The target was a DinB family protein from the Terrabacteria group.

Target sequence: MAGKRAEGLLEMMFFIEMFTLNRAWNGLSDEELRWEPMPGSWTVRPVEQCRTPTPFLVGGWAVDFDAGLAAATEPLTSIAWLFWHVGSMPGRAAELDFLGGSHSAASGWPSPYIETHPIFTTAAEAVGTMRAGWRALDAALRSATDEQLEQPTRFWGYGGPGPMGTGARIVASTLNEISHHGTQIGVLRDLFRLRGDAPIDYQPE

Starting minibinder: YYFSYYFLFDIIYIFFSAVPQNPDPDDDDELDELAEQLMEAIQRSQDSPDGSPSARKNQKEIKDLISRIVEIINR

Structure prediction before any mutation:
């Protein structure tokens, strides 16, 4: 039976799925996944096509990233970039040791031994991976005790177990990340759907 | 103001997405030190007026720390 900490986190997952993730992932197409809303948007691409100065490199792919721009402003991205960022997060959280998984939460930040995030080139793969991880996290929390979730962690490197100092806080911050970026995905899908439409004219005749 | 600092804090989570290509346990201590320096630099940037010499110095420091972390991740 889930402890009190886990019940609160499961309630958050219920609302995030209902209000954010269903909008973000239901019926997502490959065309939506790769759409770049403006020239210069960050996406994932074969390494030979990458023009950002400091990309992340993943098995012949580059994830667009510019450290100078990131230090100064918020970029626009494709949905594919966002799925690279958050698509594996729920599954990775479910694999942390305080939830019974094999990956240590006691190592510093970032943990170099968490498996590489995949590049998703199809919507089915992106959504399927995130849904599977979401269900795994839900299942792990349903058997998690307060003792497990109160275990100290060092995941965020604020000089040890500071603000990110427990398993519960790692899960809560992961859910915040998913909600935040899932909302971005929803907005990008709206923009994609409307990209060729004439604006509605609300002016009187 | 808030939008700039919002994305800067998100960079920590972006690094969770970016697992090292060739993991090396010796890099863990360096990555931890860089992450702590980055978080301290981000917090200092919250206290600096936009456009000031302080803000430009903080932004360069943040850029250099992010670039070093990306370099290690891609190693």
């Amino acid at each position: 039976m889930a402890g009190k900490r886990a019940e609160g986190l499961l309630e958050m997952m219920f609302f995030i799925e209902m209000f954010t993730l269903n909008r973000a992932w239901n019926g997502l197409s490959d065309e939506e996944l790769r759409w770049e809303p403006m020239p210069g948007s960050w996406t994932v691409r074969p390494v030979e096509q990458c023009r950002t100065p400091t990309p992340f490199l993943v098995g012949g792919w580059a994830v667009d990233f510019d450290a100078g721009l990131a230090a100064a402003t918020e970029p626009l991205t494709s949905i594919a970039w966002l799925f690279w960022h958050v698509g594996s997060m729920p599954g990775r959280a479910a694999e942390l040791d305080f939830l019974g998984g094999s990956h240590s939460a006691a190592s510093g930040w970032p943990s170099p031994y968490i498996e590489t995030h995949p590049i998703f080139t199809t919507a089915a793969e992106a959504v399927g991976t995130m849904r599977a991880g979401w269900r795994a996290l839900d299942a792990a929390l349903r058997s998690a005790t307060d003792e497990q979730l109160e275990q100290p962690t060092r995941f965020w490197g604020y000089g040890g177990p500071g603000p990110m100092g427990t398993g519960a806080r790692i899960v809560a911050s992961t859910l915040n990340e998913i909600s935040h970026h899932g909302t971005q995905i929803g907005v990008l899908r709206d923009l994609f759907r409307l990209r060729g439409d004439a604006p509605i004219d609300y002016q009187p005749e | 103001y808030y939008f700039s600092y919002y994305f800067l804090f998100d960079i920590i989570y972006i690094f969770f997405s970016a697992v090292p290509q060739n993991p090396d346990p010796d890099d863990d201590d360096e990555l931890d030190e860089l992450a702590e320096q980055l978080m301290e630099a981000i917090q200092r940037s919250q206290d600096s007026p936009d456009g000031s010499p302080s803000a430009r110095k903080n932004q360069k420091e943040i850029k250099d720390l992010i670039s070093r972390i990306v370099e290690i991740i891609n190693r």

Nothing here was measured experimentally; all structures and binding effects are computational predictions.

## Variant 1: F7H, Q21I

Both mutations fell in binder loops. Phe7 had packed against the target's Ala70, Glu74 and Pro75, while Gln21 lay against its Leu57 and hydrogen-bonded to that backbone. The variant was predicted to bind more weakly than the starting design, which remained the baseline. His7 hydrogen-bonded to the target backbone at Ala70 and Thr73, and Ile21 moved to Ile114 and Glu115. These contacts apparently did not repay those lost, though either mutation could have been responsible.

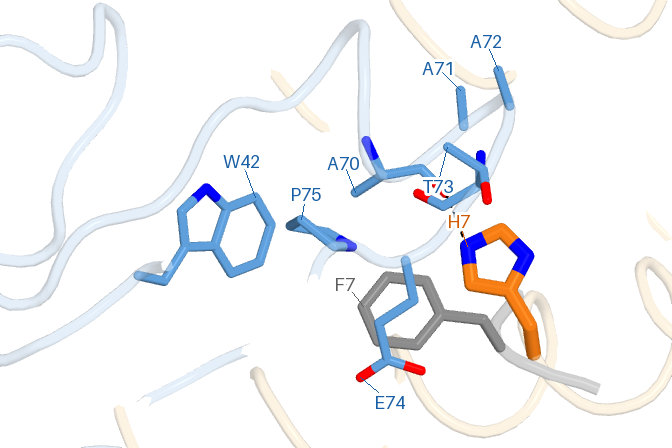
F7H near target Ala70, Thr73, Glu74 and Pro75, with the old side chain gray, the new one orange and target residues blue. Here and below, any dashes link polar atoms that lie close in one sampled model; the text follows the consensus of the predictions, so the two can differ.

## Variant 2: P25Y, K63V

Pro25, in the binder's second helix, had no steady contact; Lys63, in the third, rested on target Ala67 and Gly68. With these mutations in, predicted affinity held about level, and the baseline stayed. Tyr25 found no lasting partner and Val63 kept only Gly68, suggesting that neither position carried much.

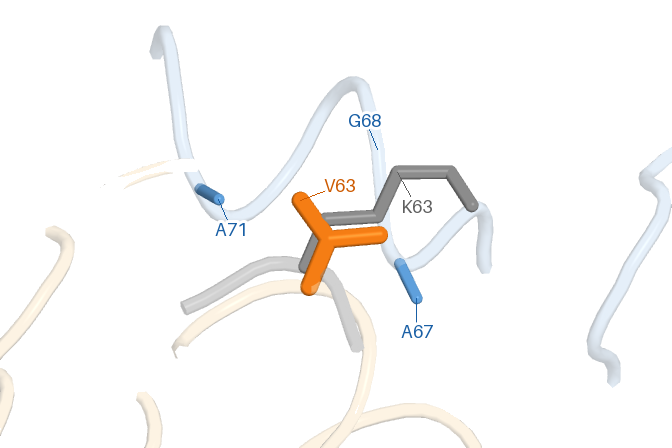
K63V beside target Ala67, Gly68 and Ala71.

## Variant 3: D10L, I14V, S17Q, A55M

In the binder's first helix, Asp10 had hydrogen-bonded to target His85 and His181, close to the like charge of Glu177. Ile14 packed among Phe56, Trp81, Trp84 and His85, and Ser17 sat against Trp84 and His117 while hydrogen-bonding to His85. Ala55, in the third helix, had no steady partner.

Modelled binding weakened, and the mutations were dropped. The binder shifted: Leu10 packed on target Trp81 and His85, Gln17 turned to Arg92, and neither Val14 nor Met55 held a contact. Valine was probably too short for the aromatic pocket, and leucine could not replace aspartate's hydrogen bonds.

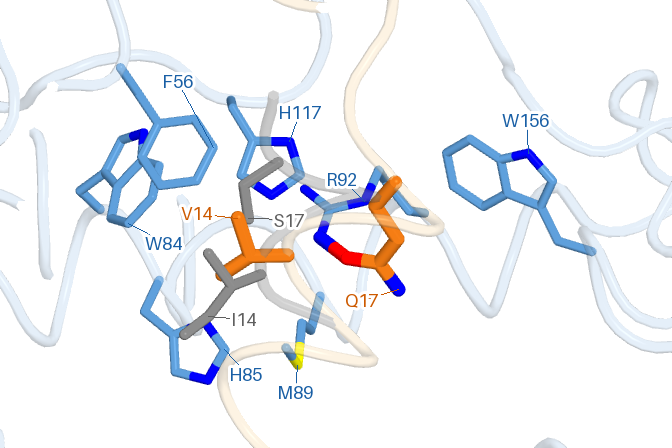
S17Q and I14V near target Phe56, Trp84, His85 and Arg92, with the old binder laid onto the new pose.

## Variant 4: F15M, E36T, I62Y, V70M

The binder's Phe15 had touched target Phe56 and Trp109, Ile62 touched Ala71, and Val70 nestled against Thr54, Phe56 and Phe65; Glu36 had no steady contact. The combination sharply reduced predicted binding and was discarded. No reliable placement emerged, so there were no contacts to explain it, although methionine may have crowded the space valine filled.

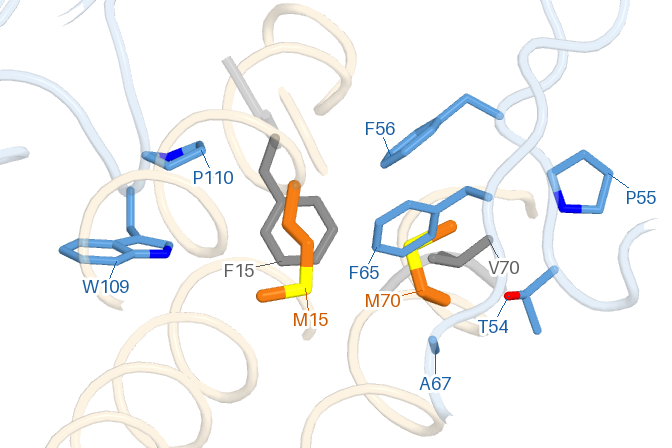
V70M and F15M with target Thr54, Phe56, Phe65 and Trp109.

## Variant 5: L8F, D10A, S17R, P20S

This variant altered the binder's histidine-bonding Asp10 and Ser17, along with two loop residues: Leu8, which touched target Ala71, and Pro20, which had no steady partner. It was predicted to bind far more weakly than the baseline and was not kept. Its position on the target was unresolved. Plausibly, alanine removed useful hydrogen bonds and arginine overfilled the serine's site.

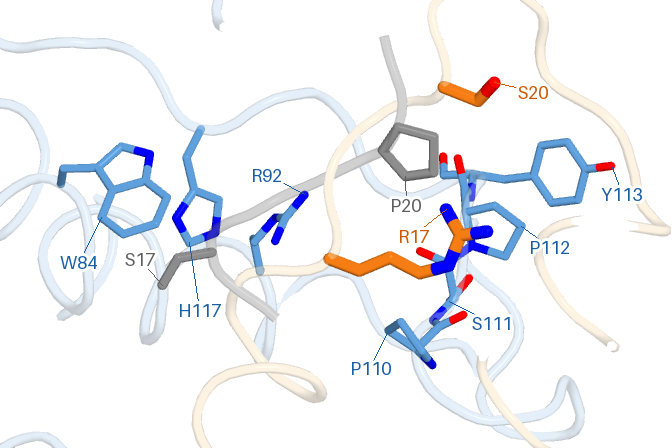
S17R and P20S near target Trp84, Arg92 and His117, with the variant laid onto the earlier design's pose.

## Variant 6: I14E, S67M

The binder's Ile14 had occupied the target's aromatic pocket, while Ser67 only grazed Thr54 and Ala67. With these mutations, predicted affinity fell steeply, and the baseline stood. No convincing complex formed. Glutamate was the likelier culprit, since burying a carboxylate among aromatic rings costs it its hydration.

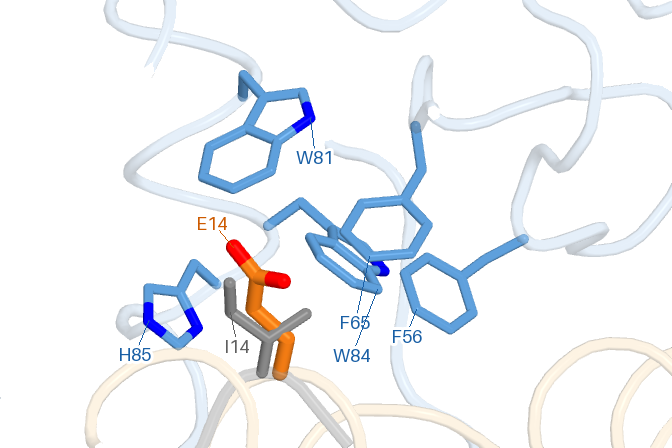
I14E among target Phe56, Trp81, Trp84 and His85.

## Variant 7: I12N, N74I

Ile12, in the binder's first helix, had packed on target Trp109 and Trp156. Asn74, near the binder's C-terminus, hydrogen-bonded to the backbone of Pro55 and Leu57. Modelled binding weakened greatly, with no dependable pose, and the pair was dropped. Each mutation reversed the local chemistry, putting an amide against tryptophans and a hydrocarbon against polar backbone; either might have sufficed.

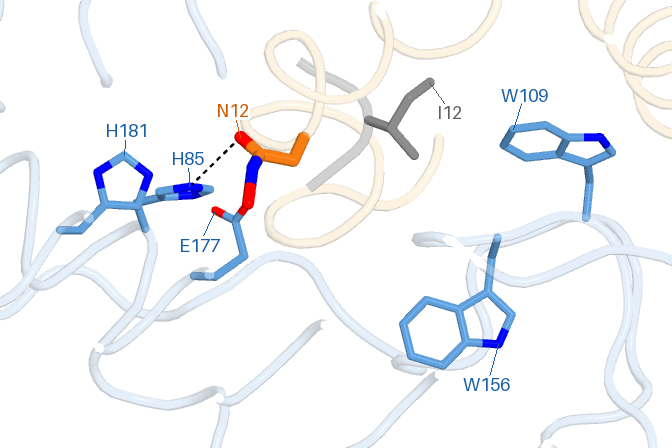
I12N with target Trp109 and Trp156.

## Variant 8: Y6R, I12L, S67P, I73V

The binder's loop residue Tyr6 had packed on target Glu74 and His180, hydrogen-bonding to the latter. Ile12 met Trp109 and Trp156, Ser67 brushed Thr54 and Ala67, and Ile73 packed on Phe56. These mutations reduced predicted binding and were not retained. Arg6 formed a salt bridge with target Glu74 and Pro67 met Ala67, but Leu12 and Val73 only skimmed aromatic partners. Looser packing, or proline straining the third helix, may have outweighed the charge pair.

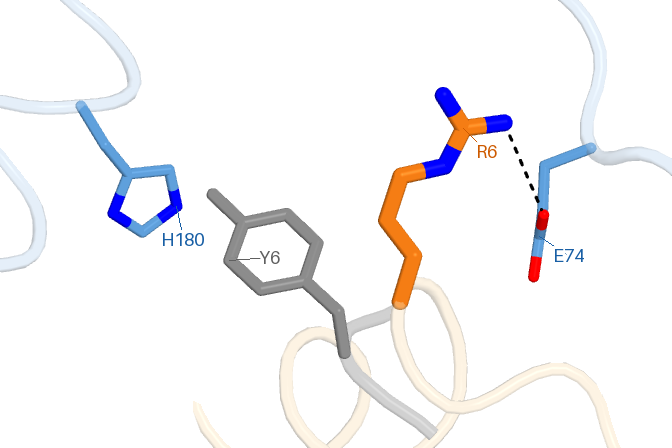
Y6R beside target Glu74 and His180.

## Variant 9: F15I, Q21A, D28L, M39L

The binder's Phe15 had lain against target Phe56 and Trp109, and Gln21 against Leu57. Asp28 and Met39, in the second helix, had no steady contacts. This variant was predicted to bind more strongly and became the baseline, carrying all four mutations forward.

Leu28 now packed on target Trp109, as did the unchanged Val19. Leu39 reached Tyr158, and Ala21 met Pro112 and Glu115, while Ile15 had no lasting partner. The added nonpolar cover on aromatic rings was a plausible source of the gain, though no mutation was isolated.

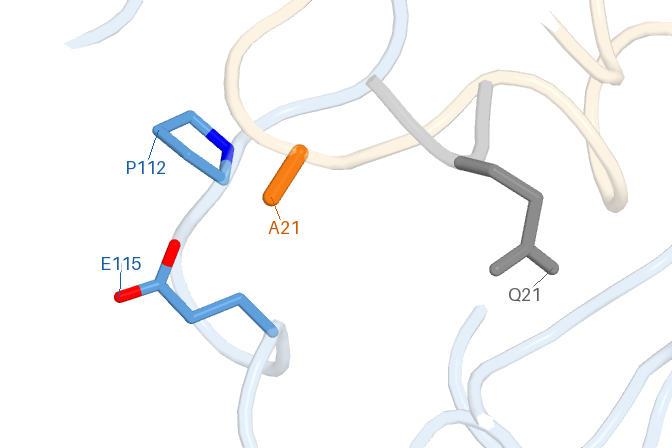
Q21A beside target Pro112 and Glu115, with the old binder laid onto the new pose.

## Variant 10: A18I, D32Y, Q59W, S67A

The binder's Ala18 had sat against target Phe56 and Trp84. Asp32 hydrogen-bonded to Trp109 and formed a salt bridge with Arg154, Gln59 bonded to the Ala71 backbone, and Ser67 made only glancing contact. With these mutations, predicted affinity fell sharply, and the baseline was unchanged.

Ile18 reached further, to target Ile114 and His117, but the binder shifted and Ser17 lost its hold on Trp84 and His85. Tyr32 stayed on Trp109 without the salt bridge, and Trp59 only brushed Leu69. The bulkier residue at 18 may have levered the first helix out of its seat.

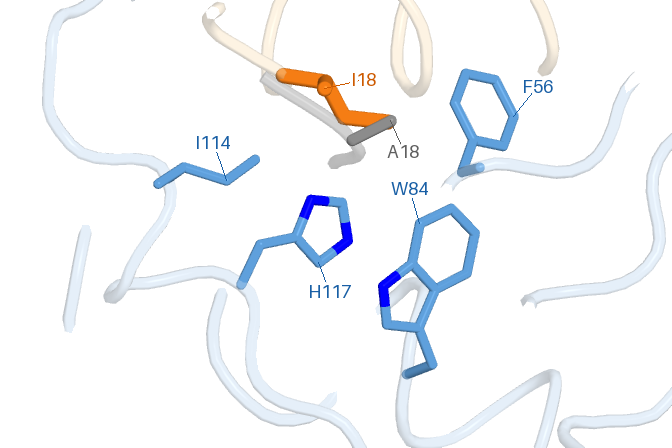
A18I among target Phe56, Trp84, Ile114 and His117.

## Variant 11: Q59Y, V70K

In the binder's third helix, Gln59 had contacted target Ala71, and Val70 had packed on Thr54, Phe56 and Phe65. Modelled binding weakened drastically, and the variant was set aside. It had no trustworthy placement, but a long, charged lysine seemed ill suited to that largely nonpolar patch.

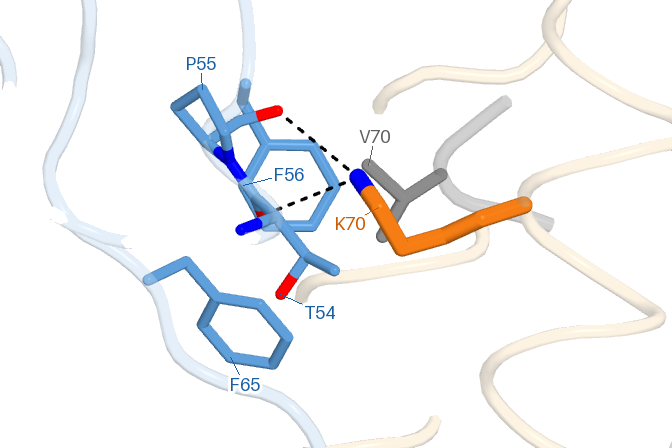
V70K against target Thr54, Phe56 and Phe65.

## Variant 12: D10R, F16Y, A18M, V70M

The binder's Asp10 had bonded to target His181 near Glu177, and Phe16 had packed among Trp109, Pro110, Trp156 and Tyr158. Ala18 and Val70 both touched Phe56. Together, the mutations greatly reduced predicted binding and were rejected. No pose could be assigned with confidence. Arginine might have been expected to complement Glu177, but every mutation added bulk at an existing contact, making crowding a reasonable guess.

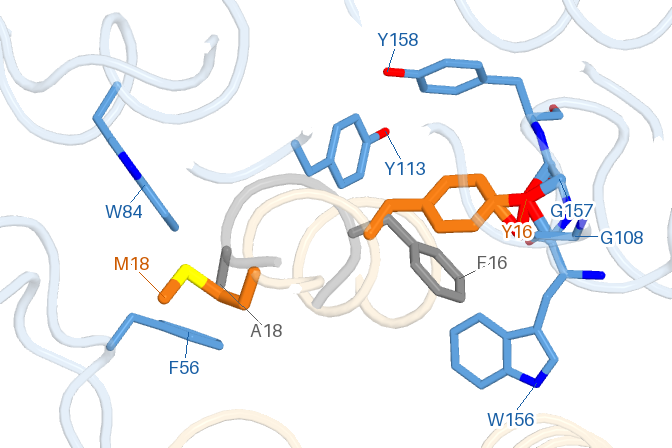
F16Y and A18M near target Phe56, Trp84, Trp156 and Tyr158.

## Variant 13: L8M, I14R

The binder's Leu8 had touched target Ala71, and Ile14 still filled the aromatic pocket. The variant was predicted to bind more weakly than the baseline and was dropped. Met8 lost its contact. Arg14 kept Phe56, Trp81 and His85 and reached Glu74 for a salt bridge, but gave up Trp84 as the binder shifted. Its long stem probably mimicked isoleucine only in part.

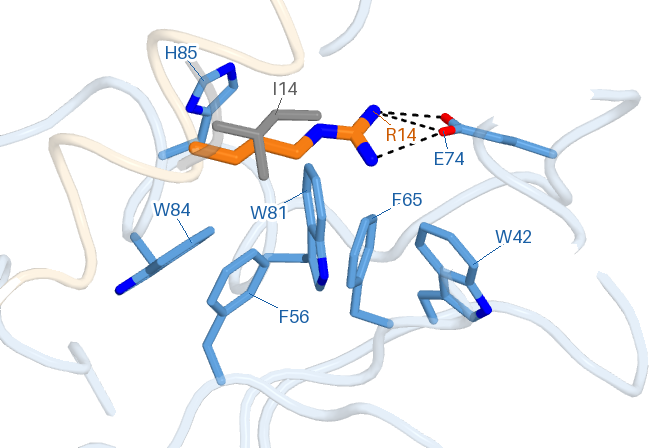
I14R with target Phe56, Glu74, Trp81 and His85.

## Variant 14: I11M, Y13E

In the binder's first helix, Ile11 had touched target Ala70, and Tyr13 had packed on Phe155 and Glu177. With this pair, predicted affinity fell, and the baseline remained. Met11 added Phe65, and Glu13 hydrogen-bonded to Ser173 but sat beside Glu177. Charge repulsion and the missing ring may explain why the binder moved and its Ser17 lost the bonds to His85.

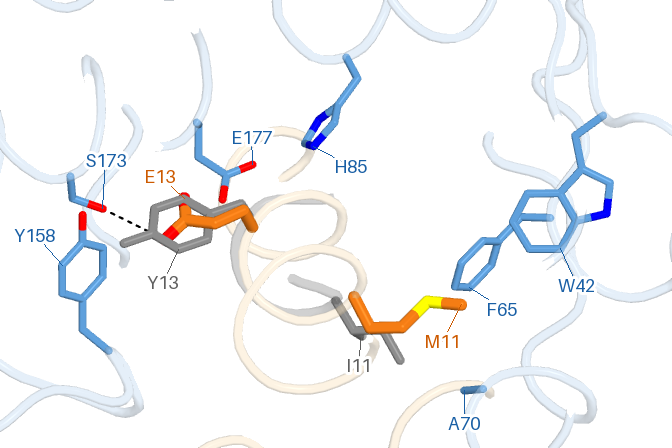
Y13E and I11M near target Phe65, Ala70, Ser173 and Glu177.

## Variant 15: A35N, I66K

The binder's Ala35 had scarcely touched target Gly157, while Ile66, in the third helix, packed on Phe65 and Ala67. Modelled binding strengthened, and both mutations entered the new baseline.

Lys66 still packed on target Ala67 and now hydrogen-bonded to the backbone of Ala67 and Leu69; exposed loop carbonyls are natural partners for a lysine amine. The binder's Ile11 moved from Ala70 to Phe65. Asn35 only grazed Trp109 and Gly160, so lysine was the likelier contributor, though untested alone.

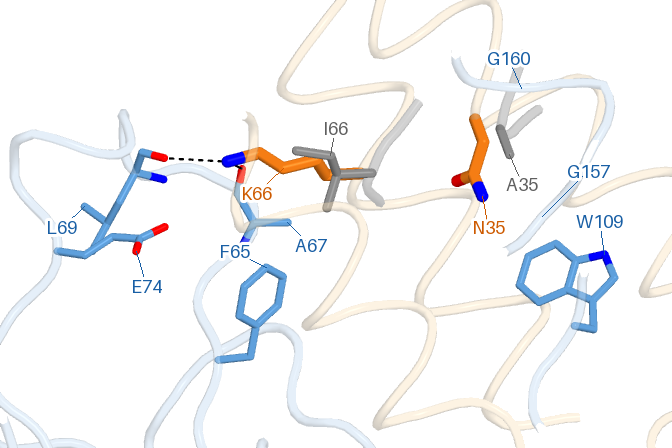
I66K and A35N with target Phe65, Ala67, Leu69, Trp109 and Gly160.

## Variant 16: D10H, K66P

The binder's Asp10 had bonded to target His85 and His181, and Lys66 to the loop backbone at Ala67 and Leu69. The mutations cut predicted binding severely and were not kept. His10 bonded to target Glu74 and His181 but not His85, Pro66 hardly reached Ala67, and the shifted binder lost Ser17's contacts with Trp84 and His85. Proline could not donate lysine's hydrogen bonds and may also have distorted the helix.

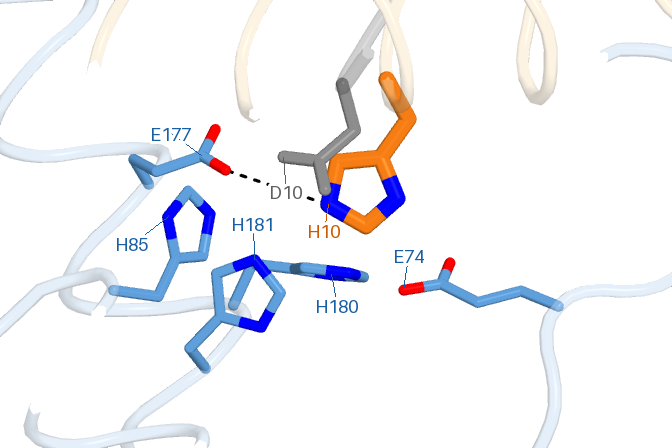
D10H among target Glu74, His85, Glu177 and His181.

## Variant 17: Y6M, D10H, A18L, N35Y

By now the binder's Tyr6 had no steady contact and Asn35 very little. Asp10 still held the target's His85 and His181, and Ala18 sat against Phe56 and Trp84. The variant was predicted to bind far more weakly, leaving the baseline in place.

Met6 and Tyr35 found no lasting partners, His10 merely brushed target Glu74, and Leu18 extended to His117. The binder shifted, loosening Ser17 and breaking Tyr13's bond to target Ser173. Larger residues at 10 and 18 again appeared to unseat the first helix.

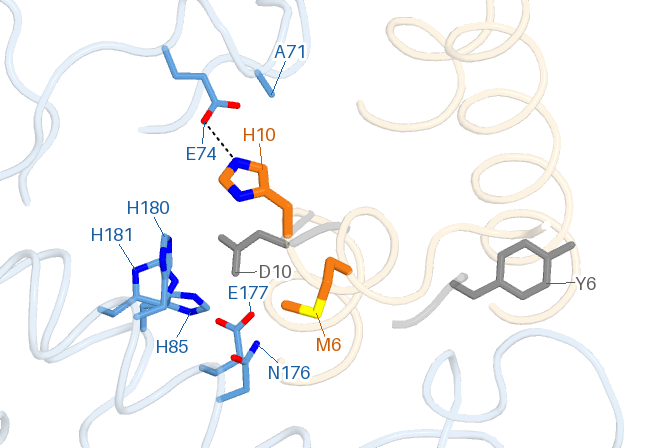
D10H and Y6M near target Glu74, His85, His180 and His181.

## The resulting design

The best design was variant 15, carrying F15I, Q21A, D28L, A35N, M39L and I66K. It was predicted to bind far better than the start, with a confidently modelled interface.

Final sequence: YYFSYYFLFDIIYIIFSAVPANPDPDDLDELDELNEQLLEAIQRSQDSPDGSPSARKNQKEIKDLKSRIVEIINR

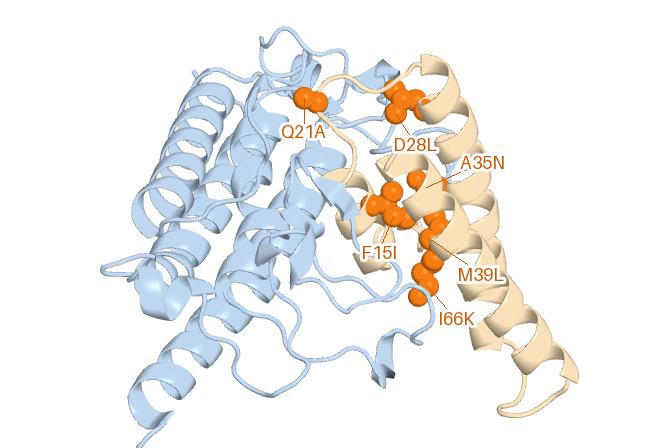
The final complex, with the target pale blue, the binder pale orange and side chains that differ from the start as orange spheres.

## What this target wants

Because mutations came in groups, these preferences are inferences. The predictions favor a closely seated first helix, with Asp10 bonding to target His85 and His181, Ile14 filling the aromatic pocket, and small Ser17 and Ala18 against Trp84. Every variant that altered one of these fared worse, and several that shifted the binder lost Ser17's bonds to His85.

Around that core, they favor aromatic binder residues at 13 and 16, and nonpolar cover for target Trp109 from Ile15, Val19, Leu28 and Leu31, with Asp32 pairing with Arg154. On the third helix, they favor compact, nonpolar Val70 and Ile73 against target Phe56, flanked by Lys66 and Asn74 as hydrogen-bond partners for the target backbone.

They disfavor extra bulk at binder positions 10, 17, 18 and 70, charge at 14 or 70, an acid at 13 beside target Glu177, and proline at 66 or 67. New salt bridges to target Glu74 were not enough to offset disturbed packing in these models.